# Swaps in a minibinder against Imm3

The target is the bacterial immunity protein Imm3.

Target sequence: MDKWSYEELQEFIHEDIEEFMGDGLDIRQASSRVQVEYAKSIEDSELEKLIIYMVLCEEGVKHGFLRDDIKEQTQELLRRIDLGYCDPQLSDEERLKLRDDMNRTSSLLA

Starting binder: SEIEKKIAELQKELAELMKELARLTKLYNKLAANAGDPEARELAEITLIEIWKVEADIRDVTRMIKKLQRQ

Computed backbone of the complex, before any changes:
């Protein structure tokens, strides 16, 4: 979260998916490309992984295909990241946003 | 200003990334034209991943420039 804010990271993943699909990739290929390009964030930060994977879930559902591995890993992250989660890099507003986004994604995946 | 100096540094970095992208794209096209050779196919795959990394850096630099310009 050092380079980009929570909202910026979300926005950028959405933009990347739309750009990749505009270039001819289907949603499966676009999601895989995001996983490759953001691999370091995914490996190094559970919070950034969750943010990226929540966006991949939203885009997968929007475009008609969500990979089972992305769905399952997102559900596992949602269970492990407690509702009382406090990351010192998140503002109070960002913590509320995270809680709301997690609830929305849990409902989406239900 | 300091913001203008940072933008100029990022624009220089962007120009270098664009040169690298052009180089990798030319290499990829050469390898892809020789796709009957298994080694050329493997190198093309590696080159494509490098292209993706450079394209990601270009997007990052472009996003940083836009962020600074709004300040």
């Amino acid at each position: 979260m050092d380079k980009w804010s929570y909202e910026e990271l979300q926005e950028f993943i959405h933009e990347d998916i739309e750009e990749f699909m505009g270039d001819g990739l289907d949603i499966r290929q676009a999601s895989s490309r995001v996983q490759v390009e953001y691999a370091k964030s995914i490996e190094d930060s559970e919070l950034e992984k969750l943010i990226i994977y929540m966006v991949l879930c939203e885009e997968g559902v929007k475009h008609g295909f969500l990979r089972d591995d992305i769905k399952e890993q997102t559900q596992e992250l949602l269970r492990r990241i407690d509702l009382g989660y406090c990351d010192p890099q998140l503002s109070d507003e960002e913590r509320l946003k995270l809680r709301d986004d997690m609830n929305r994604t849990s409902s989406l995946l239900a | 200003s300091e913001i203008e100096k940072k933008i100029a540094e990022l624009q220089k970095e962007l120009a270098e990334l664009m040169k690298e992208l052009a180089r990798l794209t030319k290499l990829y096209n050469k390898l892809a034209a020789n796709a009957g050779d298994p080694e050329a196919r493997e190198l093309a795959e590696i080159t494509l991943i490098e292209i993706w990394k450079v394209e990601a850096d270009i997007r990052d630099v472009t996003r940083m420039i836009k962020k600074l310009q709004r300040q």

All structures and outcomes here are computed rather than measured, with each effect drawn from a comparison of predicted interfaces.

## A56G

Binder Ala56, in helix 2, rests against target Glu37. Should A56G go into affinity maturation?

Prediction: Yes; it seems to boost binding, and this mutant becomes the parent, the base for further swaps. Gly56 only grazes Glu37, but binder Lys53 now meets target Val36, binder Met64 meets target Lys3, and binder Arg63 hydrogen-bonds to target Tyr38. Binder Arg59 stops packing against target Asp16. Removing the methyl group may let the helix settle more comfortably.

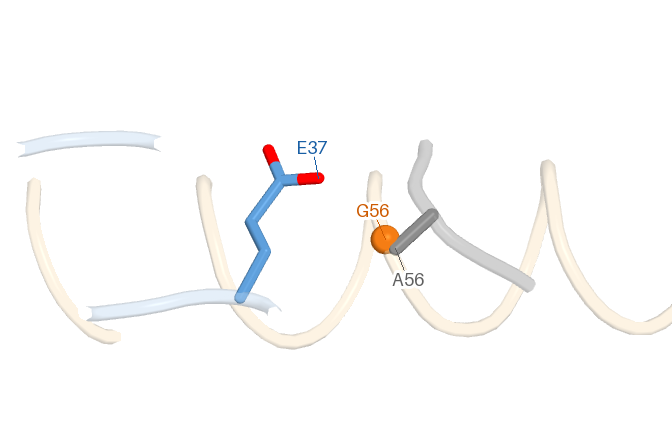
A56G beside target Glu37, with the old side chain gray, the new one orange and the target blue. Here and below, any dashes link polar atoms that lie close in one sampled model; some don't hold up in repeat predictions, and the text doesn't count them.

## K12A+E16V+E55T

Binder Lys12 and Glu16, in helix 1, make no lasting target contact, while Glu55 in helix 2 forms a salt bridge with target Arg33. What do these swaps mean for target engagement?

Prediction: Probably stronger engagement, and all three carry forward. Thr55 hydrogen-bonds to target Arg33 and Glu37. Binder Arg59 gains a salt bridge to target Glu19, while binder Lys53 eases off target Val36. A short, neutral hydroxyl plausibly suits these mixed charges, though no swap can be credited alone.

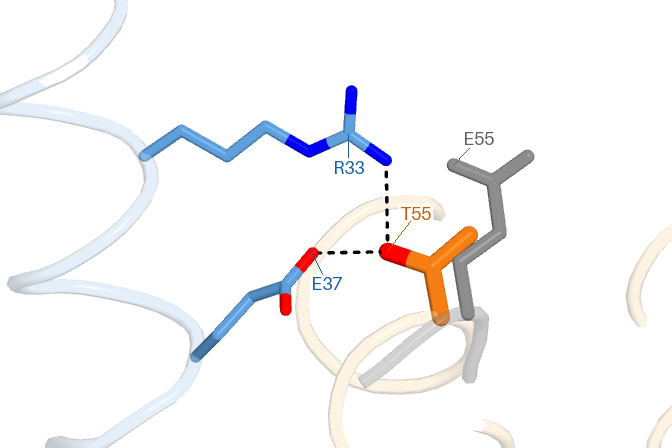
E55T with target Arg33 and Glu37.

## K67E

Binder Lys67, late in helix 2, pairs with Imm3's Glu8, lies against its Trp4 and hydrogen-bonds to its Lys3 backbone. Up, down or flat: how does K67E affect binding?

Prediction: Sharply down, so the parent stays. Those contacts vanish, as does binder Thr55's hydrogen bond to target Arg33. Glu67 sits close to target Glu8, probably turning attraction into repulsion.

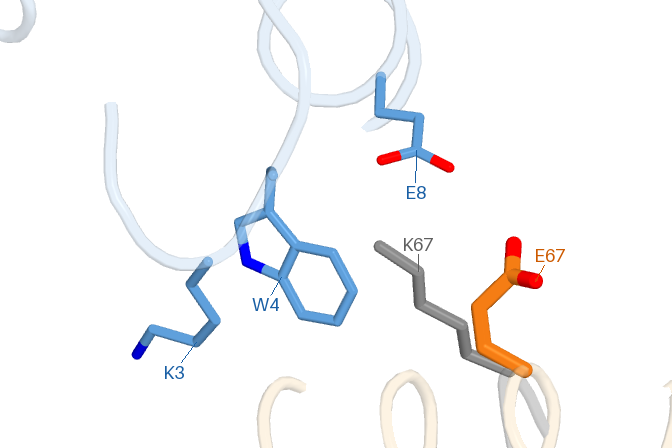
K67E with target Lys3, Trp4 and Glu8.

## W52Q+R59Y+M64D

Along helix 2, binder Trp52 covers target Arg33 and Val36, and binder Met64 touches target Lys3 and Trp4. Binder Arg59 bridges to target Asp16, Glu19 and Glu37 and leans on Phe20. Should this mutant bind worse than the parent?

Prediction: Yes, far worse, and it is dropped. The binder docks differently, with Gln52 and Asp64 out of steady contact and Tyr59 against target Met1 and Lys40. Losing both nonpolar packing and charge pairing probably undoes the original arrangement.

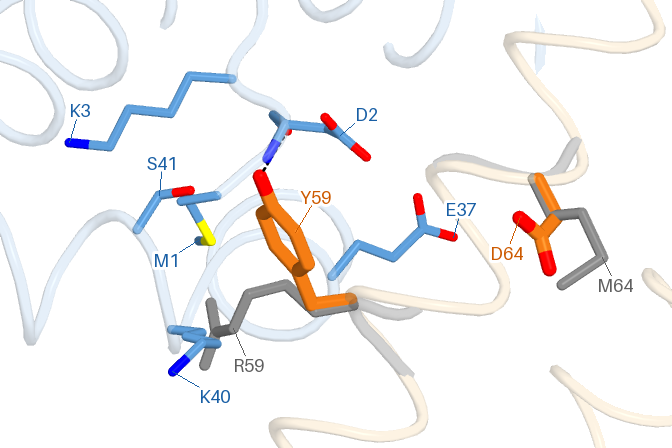
R59Y and M64D with target Met1, Asp2, Lys3, Glu37, Lys40 and Ser41, the parent overlaid on the new pose.

## K26A

Binder Lys26, in helix 1, has no regular partner on Imm3. Is K26A bad news for binding?

Prediction: Neither good nor bad, and the parent is kept. Alanine finds no partner either, which probably explains the indifference.

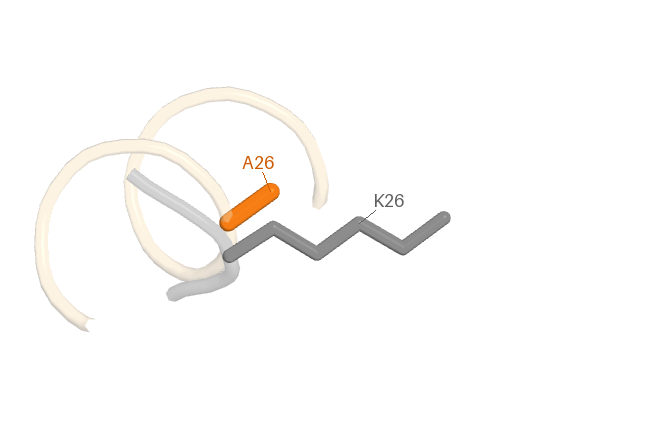
K26A, with no target residue near enough to draw.

## A40N

Binder Ala40, early in helix 2, lies outside the interface. Does A40N belong in affinity maturation?

Prediction: Optional; binding seems unaffected, and the swap is left out. Asn40 could form hydrogen bonds, but makes no steady contact with Imm3.

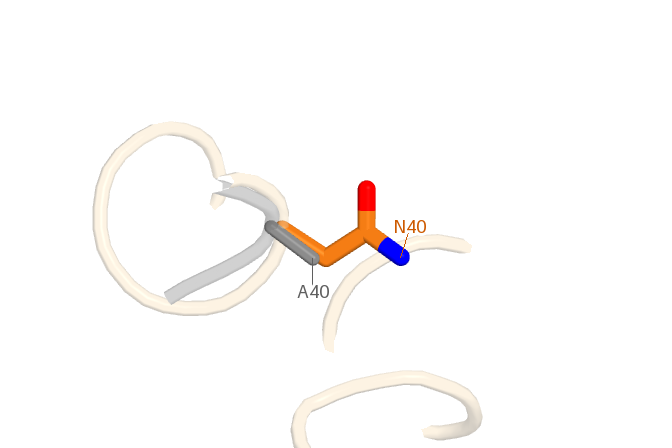
A40N, with no target residue in drawing range.

## M18N+K30E+D60E

Binder Met18 and Lys30 sit in helix 1, off the interface. Binder Asp60, in helix 2, packs and pairs with target Lys3 and hydrogen-bonds to target Trp4. What consequence do you expect for engagement?

Prediction: Probably stronger engagement, making this the new parent. Glu60 keeps its hold on Lys3 but loses the Trp4 bond, while Asn18 and Glu30 stay unengaged. The contacts do not explain the gain, and no swap is tested separately.

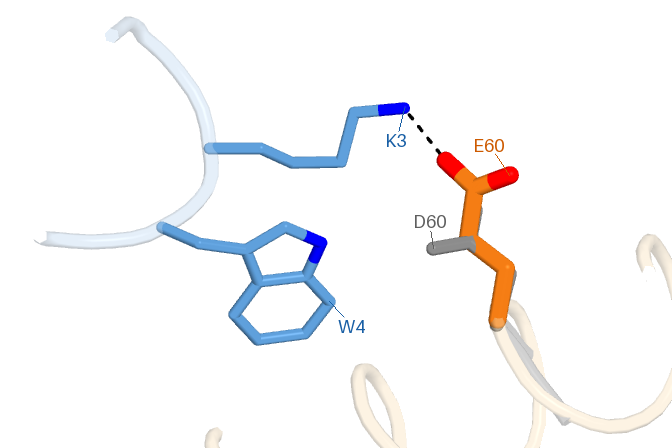
D60E with target Lys3 and Trp4.

## A32R+D37S+E50Q

Binder Ala32 (helix 1), Asp37 (the loop) and Glu50 (helix 2) have no persistent target contacts. Does this mutant send binding up or down, or leave it flat?

Prediction: Flat, so the parent stands. The replacements also stay out of contact, suggesting that a more positive overall charge does little without specific pairing to Imm3's acids.

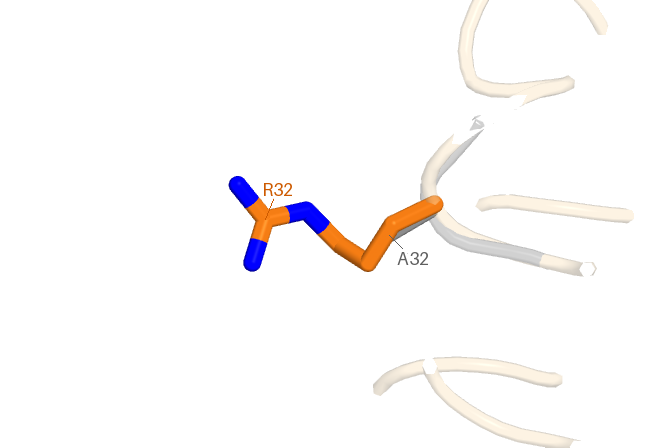
A32R, with no target residue close enough to show.

## R63K

Binder Arg63, in helix 2, forms salt bridges with Imm3's Glu15 and Asp16, lies against its Trp4 and Phe12, and hydrogen-bonds to its Tyr38. Should R63K bind less well than the parent?

Prediction: Yes, much less well, so arginine stays. Lys63 preserves every contact except the bridge to Glu15. Charge alone seems insufficient: arginine's broad guanidinium group can probably span the neighboring acids in a way lysine's amine cannot.

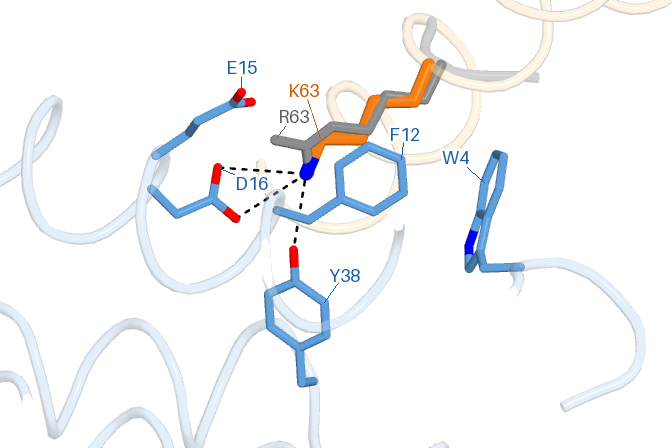
R63K with target Trp4, Phe12, Glu15, Asp16 and Tyr38.

## I49M+R59L+E60L

In helix 2, binder Ile49 touches target Val36, binder Arg59 engages the acids around target Phe20, and binder Glu60 pairs with target Lys3. Are these swaps bad news for binding?

Prediction: Yes, very bad, and they are discarded. No reliable complex emerges, so new contacts cannot be read. Leucines cannot replace the salt bridges, a likely cause, while Met49's share is unknown.

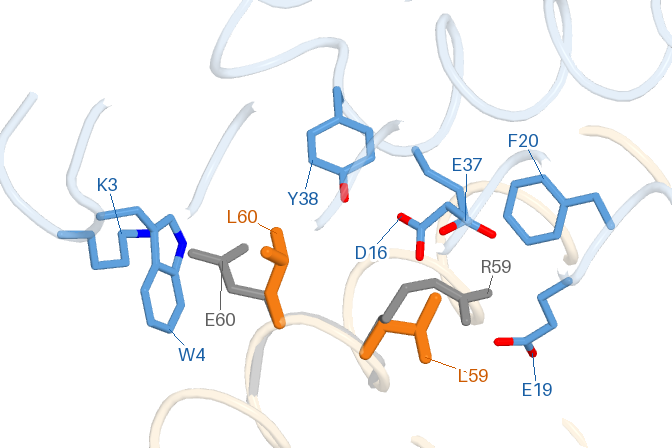
R59L and E60L overlaid on the parent's pose, with target Lys3, Trp4, Asp16, Glu19, Phe20, Glu37 and Tyr38.

## K53V

Binder Lys53, in helix 2, only brushes target Val36. Is K53V worth taking into affinity maturation?

Prediction: Optional; binding looks unchanged, and lysine is retained. Val53 also just skims Val36, apparently too lightly for its hydrophobicity to help.

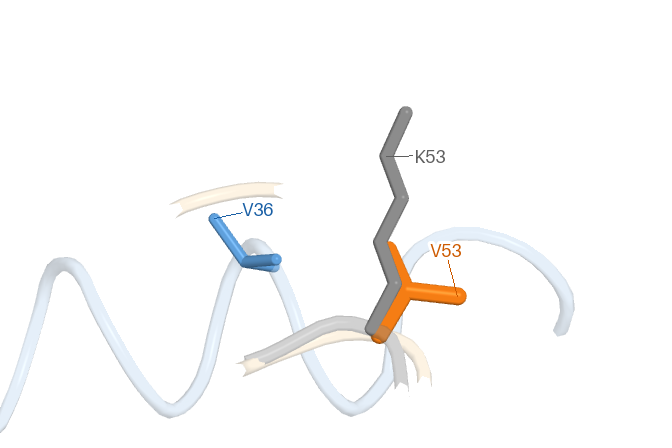
K53V with target Val36.

## R59L

Binder Arg59 pairs with Imm3's Asp16, Glu19 and Glu37 and rests on its Phe20, but also lies near its like-charged Arg33. What does R59L alone do to engagement?

Prediction: Probably far weaker engagement, so the parent remains. The binder can no longer be placed with confidence. Any relief from repulsion appears to be outweighed by stripping the acids of their partner, and this swap could by itself account for the loss with I49M+R59L+E60L.

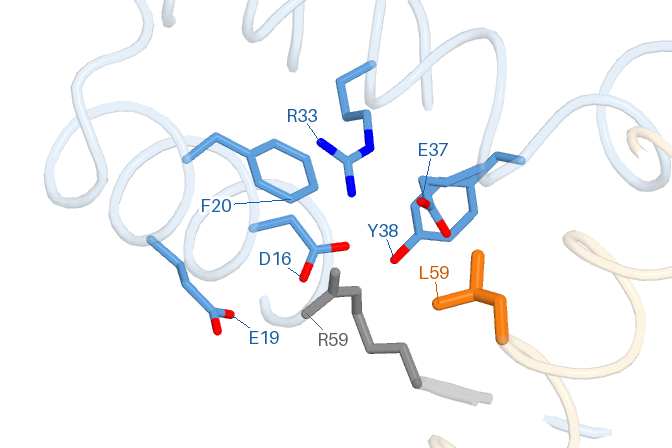
R59L with target Asp16, Glu19, Phe20, Arg33, Glu37 and Tyr38.

## W52Y+T55E+D57A

Binder Trp52 spreads over target Ser32, Arg33 and Val36, and binder Thr55 hydrogen-bonds to target Arg33 and Glu37. Their helix neighbor Asp57 has no steady partner. Is binding up, down or flat?

Prediction: Far down, and none is adopted. Tyr52 touches only Arg33, Glu55 trades the hydrogen bonds for a salt bridge to Arg33, and Ala57 stays unengaged. Binder Arg59 loses target Glu19, a bridge that first appears alongside Thr55. The smaller ring and the restored acid may both contribute.

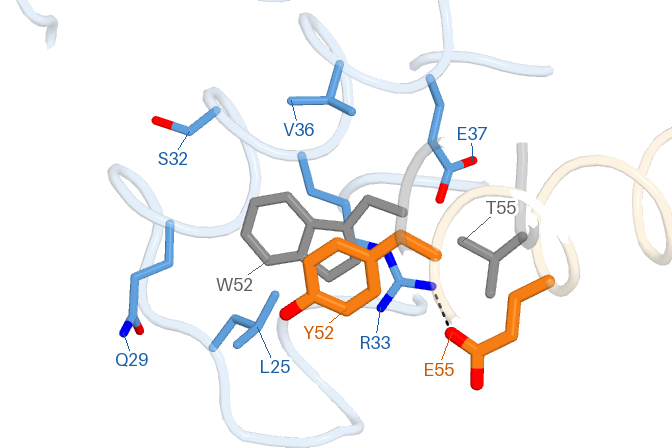
W52Y and T55E with target Leu25, Gln29, Ser32, Arg33, Val36 and Glu37.

## I49Y+W52L+G56Y

Binder Ile49 and Trp52 cover the patch around target Val36, while binder Gly56 scarcely meets target Glu37. Would you expect worse binding than the parent's?

Prediction: Yes, far worse, and the mutant is set aside. Its placement is uncertain. Since even alanine fares worse than glycine at 56, tyrosine may crowd the target, although the other swaps could also disrupt packing.

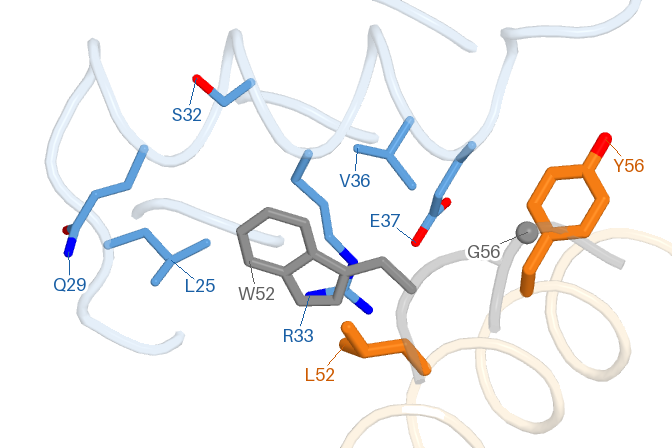
W52L and G56Y with target Leu25, Gln29, Ser32, Arg33, Val36 and Glu37.

## W52L+R63I+M64S

Binder Trp52 lies across target Ser32, Arg33 and Val36. Binder Arg63 and Met64 both touch target Trp4, with the arginine also bridging target Glu15 and Asp16. Does this trio spell trouble for binding?

Prediction: Yes, serious trouble, so the parent is unchanged. No trustworthy binding mode is found. Smaller side chains probably give up packing at both ends of the site, and isoleucine cannot pair with acids.

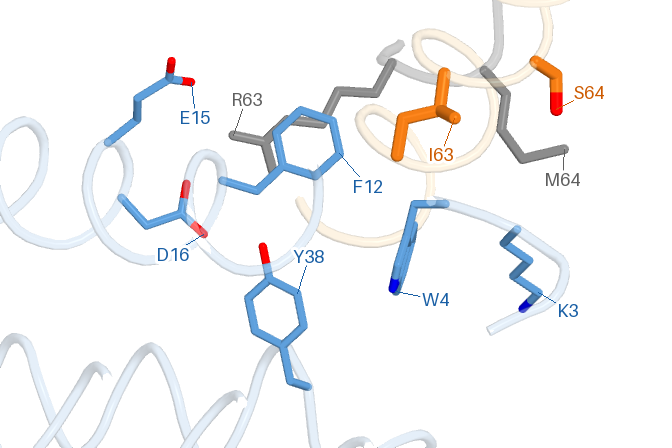
R63I and M64S with target Lys3, Trp4, Phe12, Glu15, Asp16 and Tyr38.

## R63S

Binder Arg63 reaches Imm3's Glu15 and Asp16 as well as its aromatic Trp4, Phe12 and Tyr38. Should R63S enter affinity maturation?

Prediction: No; it seems to undermine binding severely. The model settles on no dependable complex. Serine is uncharged and probably too short to reach these partners.

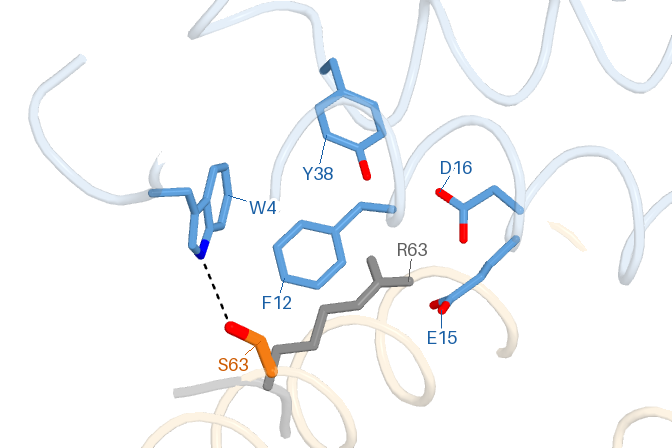
R63S with target Trp4, Phe12, Glu15, Asp16 and Tyr38.

## K53W+G56L+R70Y

Binder Lys53 and Gly56 lightly touch target Val36 and Glu37 respectively, and binder Arg70, at the end of helix 2, has no stable contact. How should engagement respond to these swaps?

Prediction: It probably weakens greatly, and they are not kept. With the docking unresolved, the cause is uncertain, but crowding by Leu56 would fit the other results at that position.

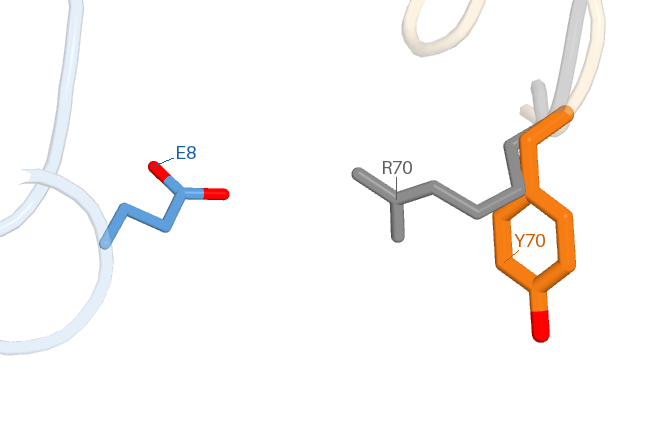
R70Y overlaid on the parent's pose, with target Glu8.

## E60R+R63E+K67E

Binder Glu60 pairs with target Lys3, binder Arg63 with target Glu15 and Asp16, and binder Lys67 with target Glu8. Up, down or flat: where does binding go?

Prediction: Steeply down, and the parent is retained. No convincing complex forms. In the parent's arrangement each reversed charge would face its own kind, so repulsion is the likely cause.

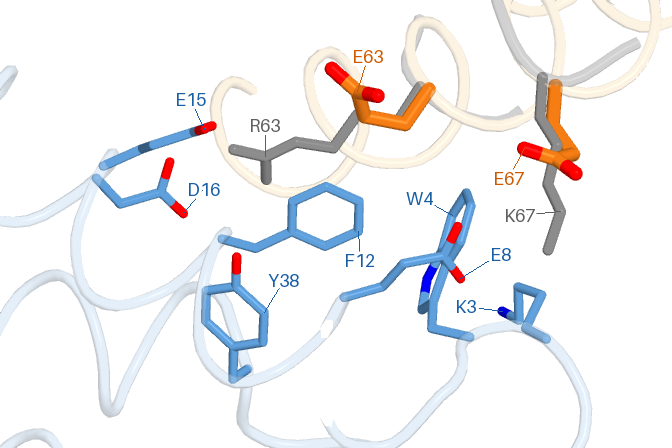
R63E and K67E overlaid on the parent's pose, with target Lys3, Trp4, Glu8, Phe12, Glu15, Asp16 and Tyr38.

## A56G+K12A+E16V+E55T+M18N+K30E+D60E

The best design overall carries these swaps and is predicted to bind far better than the starting binder, with a confidently modelled interface.

Final binder: SEIEKKIAELQAELAVLNKELARLTKLYNELAANAGDPEARELAEITLIEIWKVTGDIREVTRMIKKLQRQ

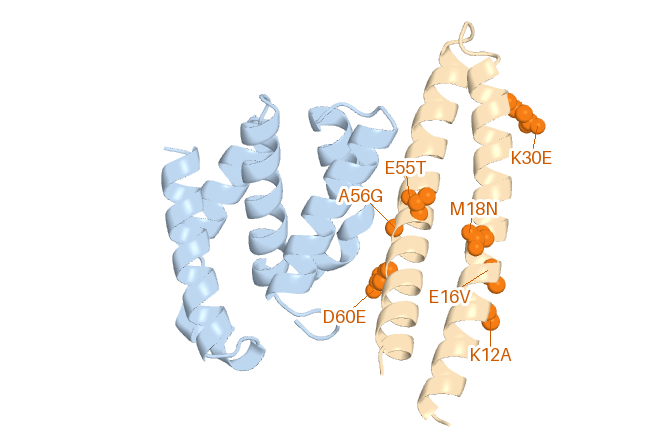
The final complex, with Imm3 pale blue, the binder pale orange and side chains that differ from the start as orange spheres.

## What Imm3 wants from a binder

The predictions favor a helix 2 face that places positive side chains precisely against Imm3's acids. Single swaps give the clearest support: binder Arg59 for target Asp16, Glu19 and Glu37, binder Arg63 for target Glu15 and Asp16, and binder Lys67 for target Glu8. Binder position 56 does best as glycine.

Less certainly, since they change only in combinations, the predictions favor binder Ile49 and a broad Trp52 over target Val36, a small polar Thr55, an acid at 60 for target Lys3, and nonpolar binder Met64 against target Trp4.

They disfavor bulk at 56, charge reversal at 67 and replacing either interface arginine, even with lysine at 63. Mutants confined to positions outside the interface or at its edge leave predicted binding about the same.